# Exploring a nanobody's interface with head decoration protein

The nanobody covers a patch of head decoration protein made of beta strands and neighbouring loops. Small side chains such as alanine, serine and threonine are common here, with charged residues among them.

Target sequence: MPVRTFVLSQGLVRAVWPAKLADETVDYAVDWTARLAAGDAIGASTFELPKGLVSPKASNTDKVATVWISGGAAGQAYEIVNRVTTAKGAELAQAIRLRVKTR

Starting nanobody: QVQLVETGGGLVQPGGSLRLSCAASGFTISDYMMGWARQVPGKGLEWVSRILKSGATNYQDSVKGRFTISRDNAKSTVYLQMNSLKPEDTAVYYCAKLTFDNGKPENLWGQGTQVTVSS

The two are predicted to dock like this:
């Protein structure tokens, strides 16, 4: 399992990704398996990034949504929202916290 | 320019079959969830079928076993094979590319093709 993947649970959980350095461009993911209904899958995925962060790339499999994130100011915390539309038509969202750390 | 063009509609008797085609241009269809929706007279727009990036498929309950969505990535075309057609299937059928823009679901639609099932 990639170290920067947040694995959803059926319960309410605060989601946090490992911090990045401001000059890094790194991949992060959300594993949706536990929140998808039986036989369902991610159809479309997007990541809403706050000002200061940019994404050069995003993708998804049937179960995992991935985003590459660059930018951010050292010492700042950001909230990213992953929104998915599923094959069965559900619209789901997950907020994830990301800190940008000092070197 | 991204474009979807549906063809293959027409008039057919109950129990008949039609195959709809959706020619896509300006993007790679296997990068997106694609689908078919229909506008039934006197009702709103409803989803019929979706095909995921992986090739997995999903169907509205009323069409399961009768309709088959497929795609040919080399021809950039999505198909809907419709068998055992019923008068209730009469609608304008639209092909869709399902994605997001600025965090909102955004569907790109074709112009639609009329399917009429009547004796």
């Amino acid at each position: 399992m990639p170290v920067r993947t947040f694995v959803l649970s059926q319960g309410l959980v605060r989601a946090v990704w490992p911090a990045k350095l401001a000059d890094e461009t790194v991949d992060y993911a959300v594993d949706w398996t536990a929140r998808l209904a039986a036989g369902d899958a991610i159809g479309a995925s997007t990541f809403e990034l706050p000002k200061g962060l940019v994404s050069p790339k995003a993708s998804n499999t049937d179960k995992v949504a991935t985003v590459w994130i660059s930018g951010g100011a050292a010492g700042q915390a950001y909230e990213i929202v992953n929104r998915v539309t599923t094959a069965k038509g559900a619209e789901l969202a997950q907020a994830i916290r990301l800190r940008v750390k000092t070197r | 320019q991204v474009q979807l063009v549906e063809t293959g509609g027409g008039l057919v008797q109950p129990g008949g079959s039609l195959r709809l085609s959706c020619a896509a241009s300006g993007f790679t269809i296997s990068d997106y969830m694609m689908g078919w929706a229909r506008q039934v007279p006197g009702k709103g727009l409803e989803w019929v079928s979706r095909i995921l990036k992986s090739g997995a498929t999903n169907y509205q309950d009323s069409v399961k076993g009768r309709f088959t969505i497929s795609r040919d990535n080399a021809k950039s075309t999505v198909y809907l094979q419709m068998n055992s057609l019923k008068p209730e299937d009469t609608a304008v059928y639209y092909c869709a590319k399902l994605t997001f823009d600025n965090g909102k679901p955004e569907n790109l639609w074709g112009q639609g093709t009329q399917v009429t099932v009547s004796s």

Every structure and binding outcome here comes from computation, not experiment. Numbering is sequential along each chain, rather than by an antibody scheme.

All three of the nanobody's binding loops, or CDRs, initially reach the target. In CDR1, M33 rests on target G43. In CDR2, R50, L52 and N58 gather around target A87, while K53 and S54 hydrogen-bond to target N60 and D62, respectively. In CDR3, F100 lies across target strand residues A44, S45, T46, R83 and V84. Each candidate is made from, and compared with, the parent sequence, meaning the best design so far.

## Candidate 1: A56Y+L98I+F100Y

The binder bearing A56Y+L98I+F100Y is predicted to engage the target far less tightly than the parent sequence does. In the parent, A56 in CDR2 has no lasting contact, L98 in CDR3 grazes target A44, and F100 covers the strands. The candidate cannot be placed reliably, so contacts cannot show which substitution is responsible.

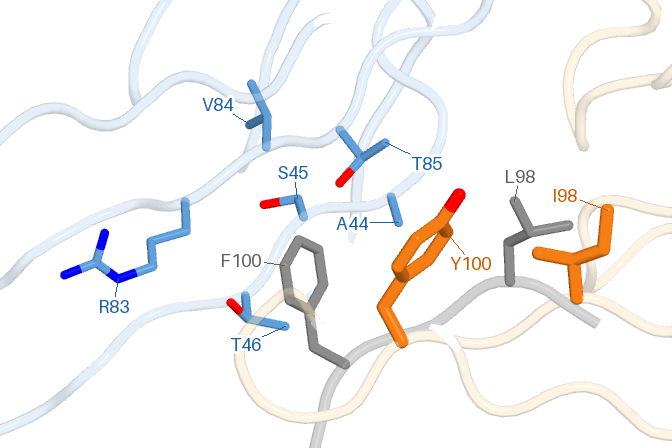
F100Y and L98I beside target A44–T46 and R83–V84–T85, with old side chains gray, new ones orange and target residues blue. These views use one predicted model apiece and draw its polar contacts as dashes; the text goes by what most predictions agree on, which may be fewer bonds.

## Candidate 2: L52T

In terms of predicted binding, L52T is a large improvement. Leucine presses against target A41 and A87, whereas threonine only brushes these and I42, G43 and D62. Meanwhile, binder M33 gains packing against target T85 and T86. A smaller, polar side chain may let the neighbouring loop settle closer. L52T is carried forward.

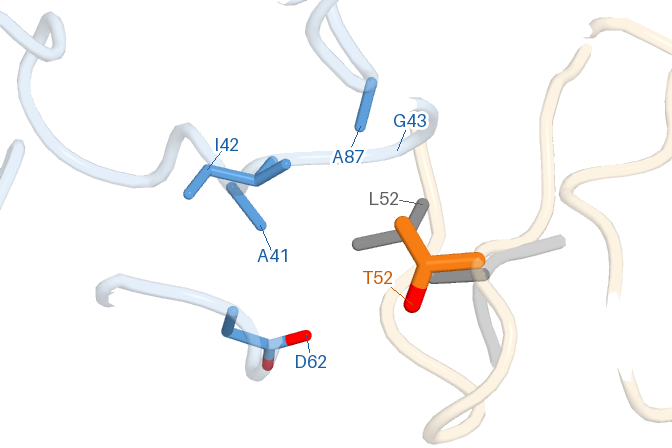
L52T among target A41, I42, G43, D62 and A87.

## Candidate 3: L98I+F100Y+P105L

Calculations indicate that L98I+F100Y+P105L, all in CDR3, favors complex formation. Y100 keeps phenylalanine's contacts, adds packing against target T85 and hydrogen-bonds to the backbone of V84 and T85, as its new hydroxyl allows. P105 only skims target E91, but L105 rests on T85. I98 remains peripheral, near target A44 and T85.

Elsewhere, binder K53 gains a bond to the backbone of target N60, and binder M33 loses its packing with T85. Tyrosine's bonds plausibly help, but no substitution is isolated. All three join L52T in the parent sequence.

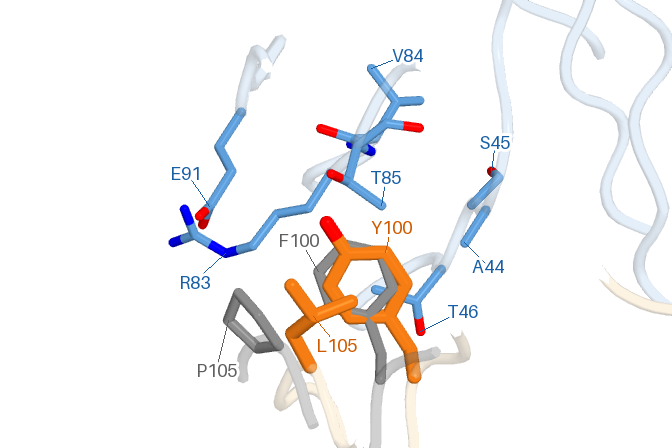
F100Y and P105L with target A44–T46, R83–T85 and E91.

## Candidate 4: A56G

With A56G, the binder is expected to hold the target less tightly than the parent sequence does. Alanine lightly touches target A41 and D62, while glycine keeps no stable contact. Binder K53 loses its bond to the target N60 backbone, although binder M33 gains packing against A87. Glycine's flexibility may loosen CDR2, and A56 stays.

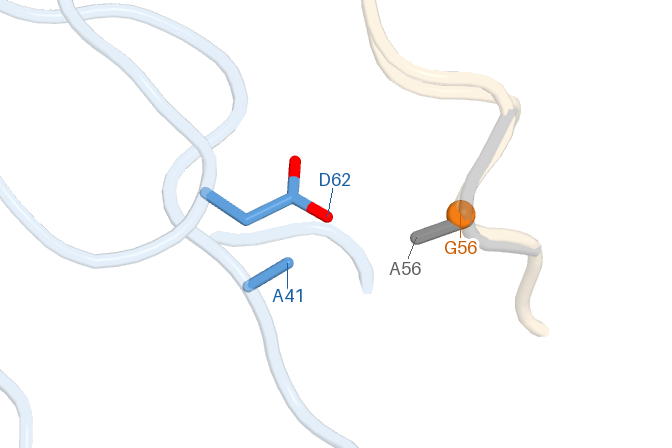
A56G near target A41 and D62.

## Candidate 5: L105K

For modelled binding, L105K is neither a gain nor a loss. Leucine's contact with target T85 gives way to packing and a salt bridge with E91, while binder M33, T52 and Y100 add contacts with target T85 or A87. The cost of stripping water from the charges may offset these gains. The parent sequence keeps L105.

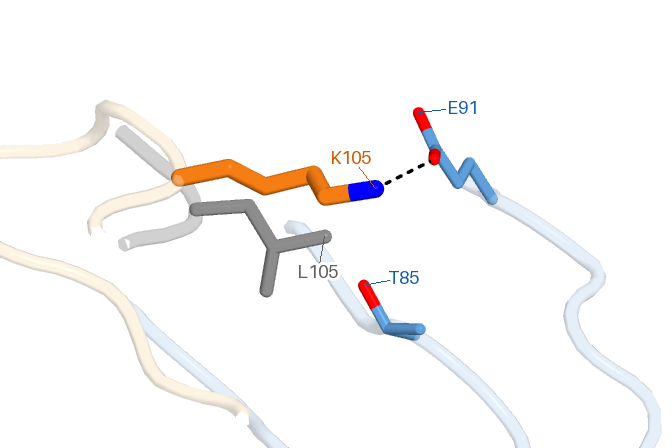
L105K with target T85 and E91.

## Candidate 6: R50N+T52H+K53T

Calculations indicate that R50N+T52H+K53T strongly disfavors complex formation. In the current parent, R50 hydrogen-bonds to the backbone of target A87, T52 to target D62, and K53 to target N60. No dependable binding arrangement emerges for the candidate, perhaps because these CDR2 anchors all change at once. It is set aside.

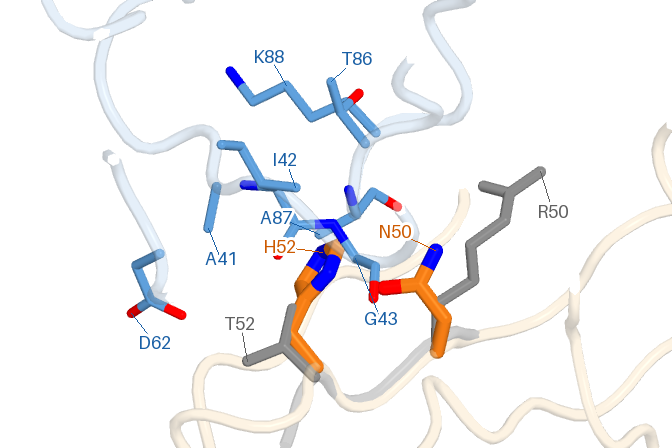
T52H and R50N overlaid on the parent's pose, near target A41–G43, D62 and T86–K88.

## Candidate 7: R50Y

The binder bearing R50Y is predicted to bind far more weakly than the parent sequence. Arginine lies against target A87 and bonds to its backbone, whereas the tyrosine variant's placement is uncertain. A rigid ring probably cannot reproduce arginine's flexible reach and hydrogen-bond geometry. R50 stays.

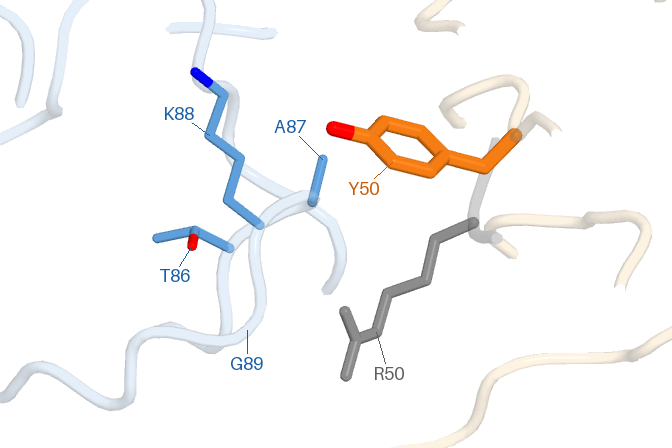
R50Y beside target T86, A87, K88 and G89.

## Candidate 8: T52H+N58W+Y100L

In predicted binding, T52H+N58W+Y100L is a large step backward. It replaces T52's hydroxyl beside target D62, adds bulk where N58 meets target A87 and K88, and removes Y100's ring from the strands. With no trustworthy model of the new complex, the loss cannot be apportioned. The parent sequence stands.

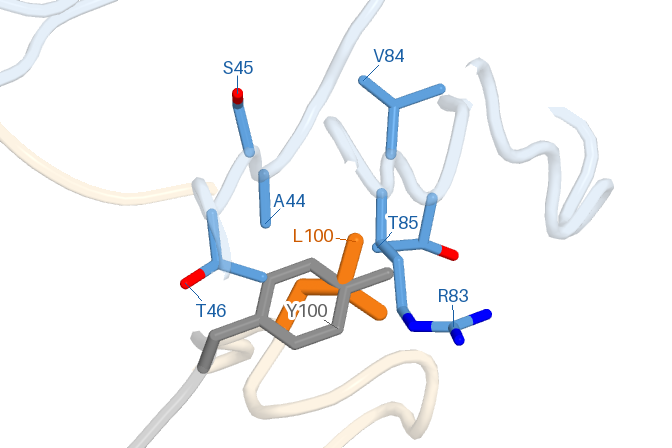
Y100L overlaid on the parent's pose, with target A44–T46 and R83–T85.

## Candidate 9: M33Y+T52F+K53N

M33Y+T52F+K53N is computed to make complex formation much less favorable. In the parent, M33 fits against target G43 and T86, while T52 and K53 bond to target D62 and N60. The new rings may crowd this area, and asparagine may fall short, but the candidate's contacts are unresolved. None is kept.

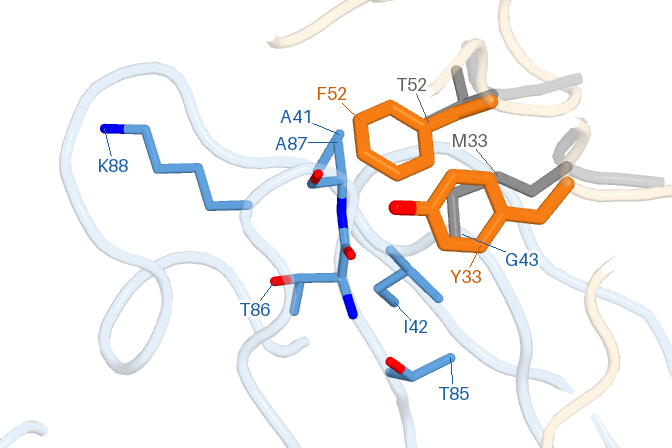
M33Y and T52F overlaid on the parent's pose, near target A41–G43 and T85–K88.

## Candidate 10: Y100H

The Y100H binder is expected to engage the target much less tightly than the parent sequence does. Histidine still contacts target A44, T46 and R83 and hydrogen-bonds to T85. However, it loses tyrosine's backbone bonds and its packing with S45, V84 and T85. Binder L105 also leaves T85, and new packing by binder M33 and T52 does not compensate. The smaller, more polar ring seems to cover the strands poorly, and Y100 stays.

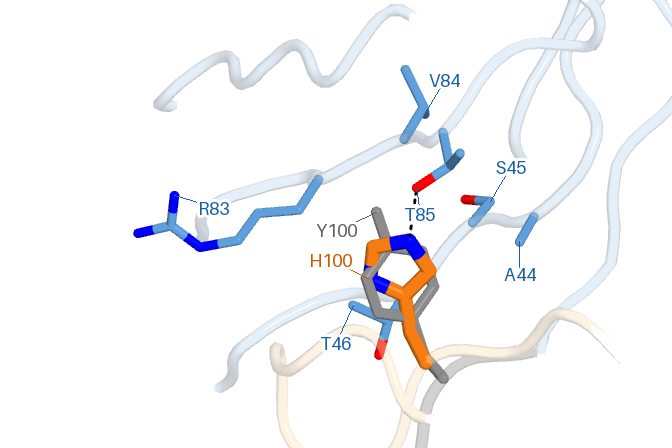
Y100H against target A44–T46 and R83–T85.

## Candidate 11: K53R+N58D+G103I

For computed binding, K53R+N58D+G103I is a major setback. In the parent, K53 bonds to target N60, N58 leans on target A87 and K88, and G103 in CDR3 skims target T46, E48 and R83. Altered shape, charge or loop flexibility could each matter, but no reliable structure distinguishes them. The parent sequence is unchanged.

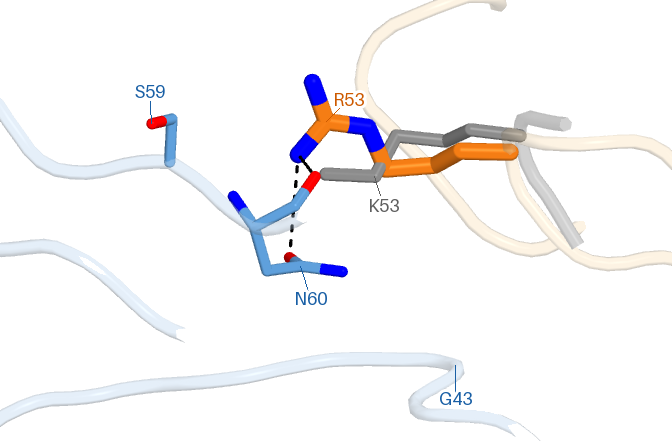
K53R near target G43, S59 and N60.

## Candidate 12: K53T

Calculations indicate that K53T alone strongly disfavors association. Lysine hydrogen-bonds to both the side chain and backbone of target N60, while the variant finds no convincing position on the target. Threonine is probably too short to make those bonds, and it lacks lysine's charge. K53 stays.

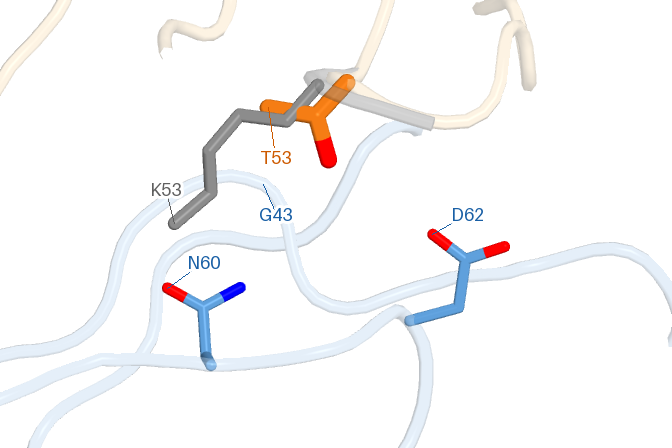
K53T with target G43, N60 and D62.

## Candidate 13: M33A

The binder bearing M33A is predicted to hold the target far less tightly than the parent sequence does. Methionine fills space against target G43 and T86. Alanine would likely leave a gap, although the variant's orientation is too uncertain to confirm this. M33 stays.

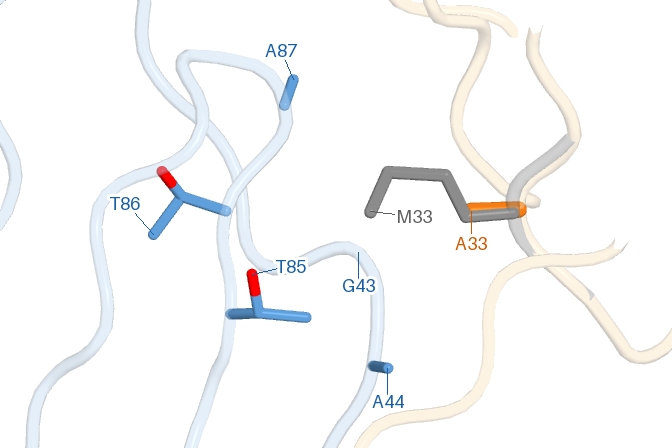
M33A overlaid on the parent's pose, beside target G43, A44 and T85–A87.

## Candidate 14: A56R

In terms of modelled binding, A56R is a step backward. Where alanine grazes target A41 and D62, arginine forms a salt bridge with D62 but also approaches the target's positive K63. Binder T52 trades its D62 bond for packing against A87, and binder K53 loses its bond to the N60 backbone. Repulsion and disturbed neighbours apparently outweigh the salt bridge, and A56 stays.

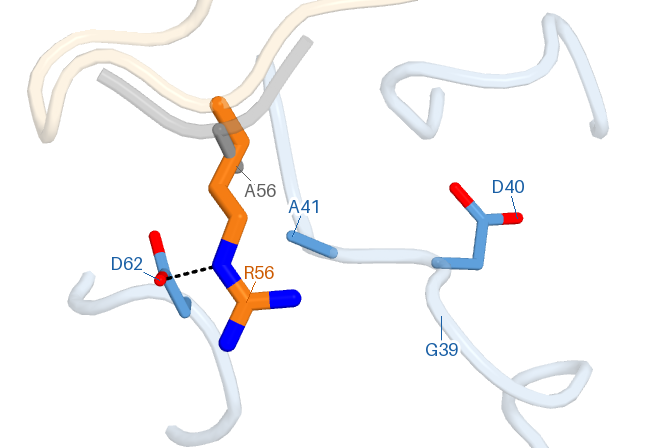
A56R near target G39, D40, A41 and D62.

## Candidate 15: T52F+A56N+I98Q

By calculation, T52F+A56N+I98Q greatly disfavors the complex. Phenylalanine cannot supply T52's hydrogen bond to target D62. Polar amides also replace A56, near target A41 and D62, and I98, near target A44 and T85. No clear binding mode emerges, leaving the cause open and the parent sequence in place.

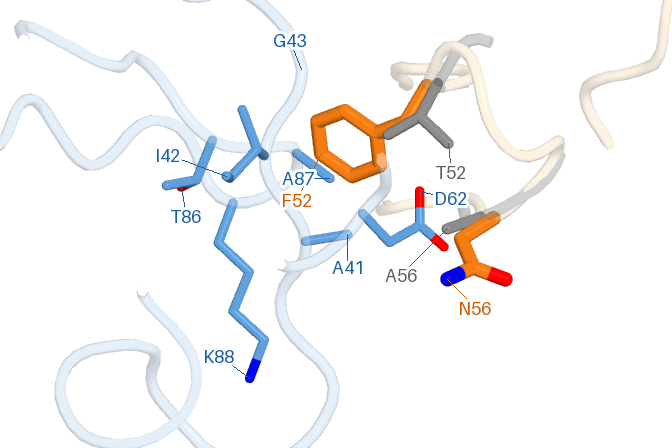
T52F and A56N overlaid on the parent's pose, with target A41–G43, D62 and T86–K88.

## Candidate 16: M33H+R50S+Y100S

With M33H+R50S+Y100S, the binder is expected to bind far more weakly than the parent sequence. The candidate alters M33's fit against target G43 and T86, shortens R50 beside target A87, and removes Y100's ring from the strands. It cannot be positioned with confidence, though single substitutions suggest that all three positions are sensitive. It is not kept.

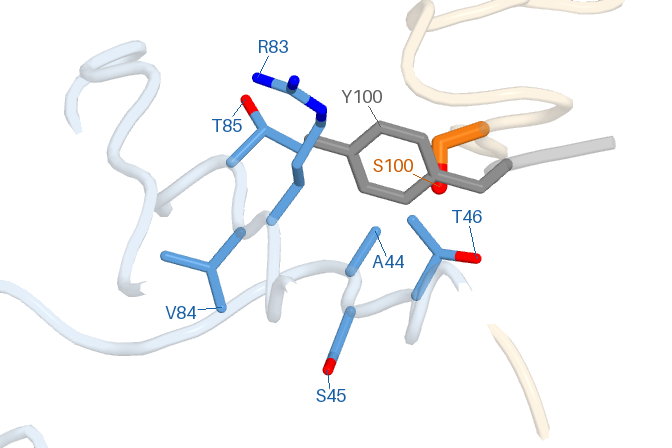
Y100S overlaid on the parent's pose, against target A44–T46 and R83–T85.

## What this target wants from a binder

The best design is candidate 3, carrying L52T+L98I+F100Y+P105L. Its predicted binding is far better than the starting nanobody's, and its interface is modelled with moderate confidence.

Final sequence: QVQLVETGGGLVQPGGSLRLSCAASGFTISDYMMGWARQVPGKGLEWVSRITKSGATNYQDSVKGRFTISRDNAKSTVYLQMNSLKPEDTAVYYCAKITYDNGKLENLWGQGTQVTVSS

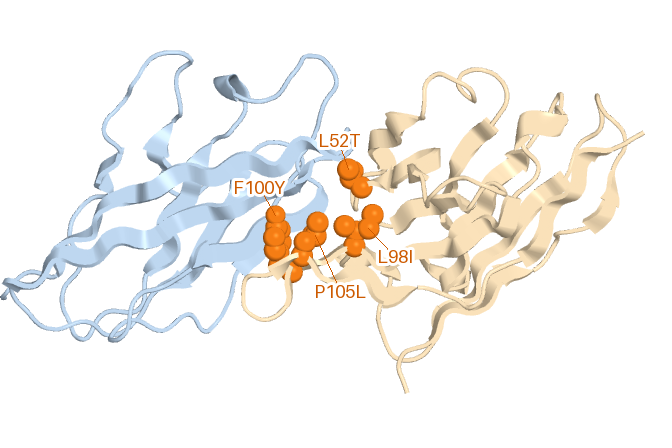
The whole final complex, with the target pale blue, the binder pale orange and side chains that differ from the start as orange spheres.

Over the target's strands, the predictions favor tyrosine at binder position 100, combining broad aromatic packing with backbone hydrogen bonds to target V84 and T85. They also favor a long, flexible, nonpolar methionine at 33, against target G43 and T86. Binder position 105 is more tolerant, accepting leucine against target T85 or lysine against E91.

In CDR2, the predictions favor polar side chains of suitable reach: long R50 for the target A87 backbone, long K53 for target N60, and compact T52 beside target D62, with alanine at 56. Binder S54 and N58 also make contacts, but neither is tested alone.

The predictions argue against shortening binder residues 33 or 53, putting tyrosine at 50 or histidine at 100, and placing glycine or arginine at 56. Rings at 52 also look unfavorable, though they appear only in combinations. Neither added salt bridge improves predicted binding, so close fit and preserved hydrogen bonds appear to be the better guide on this surface.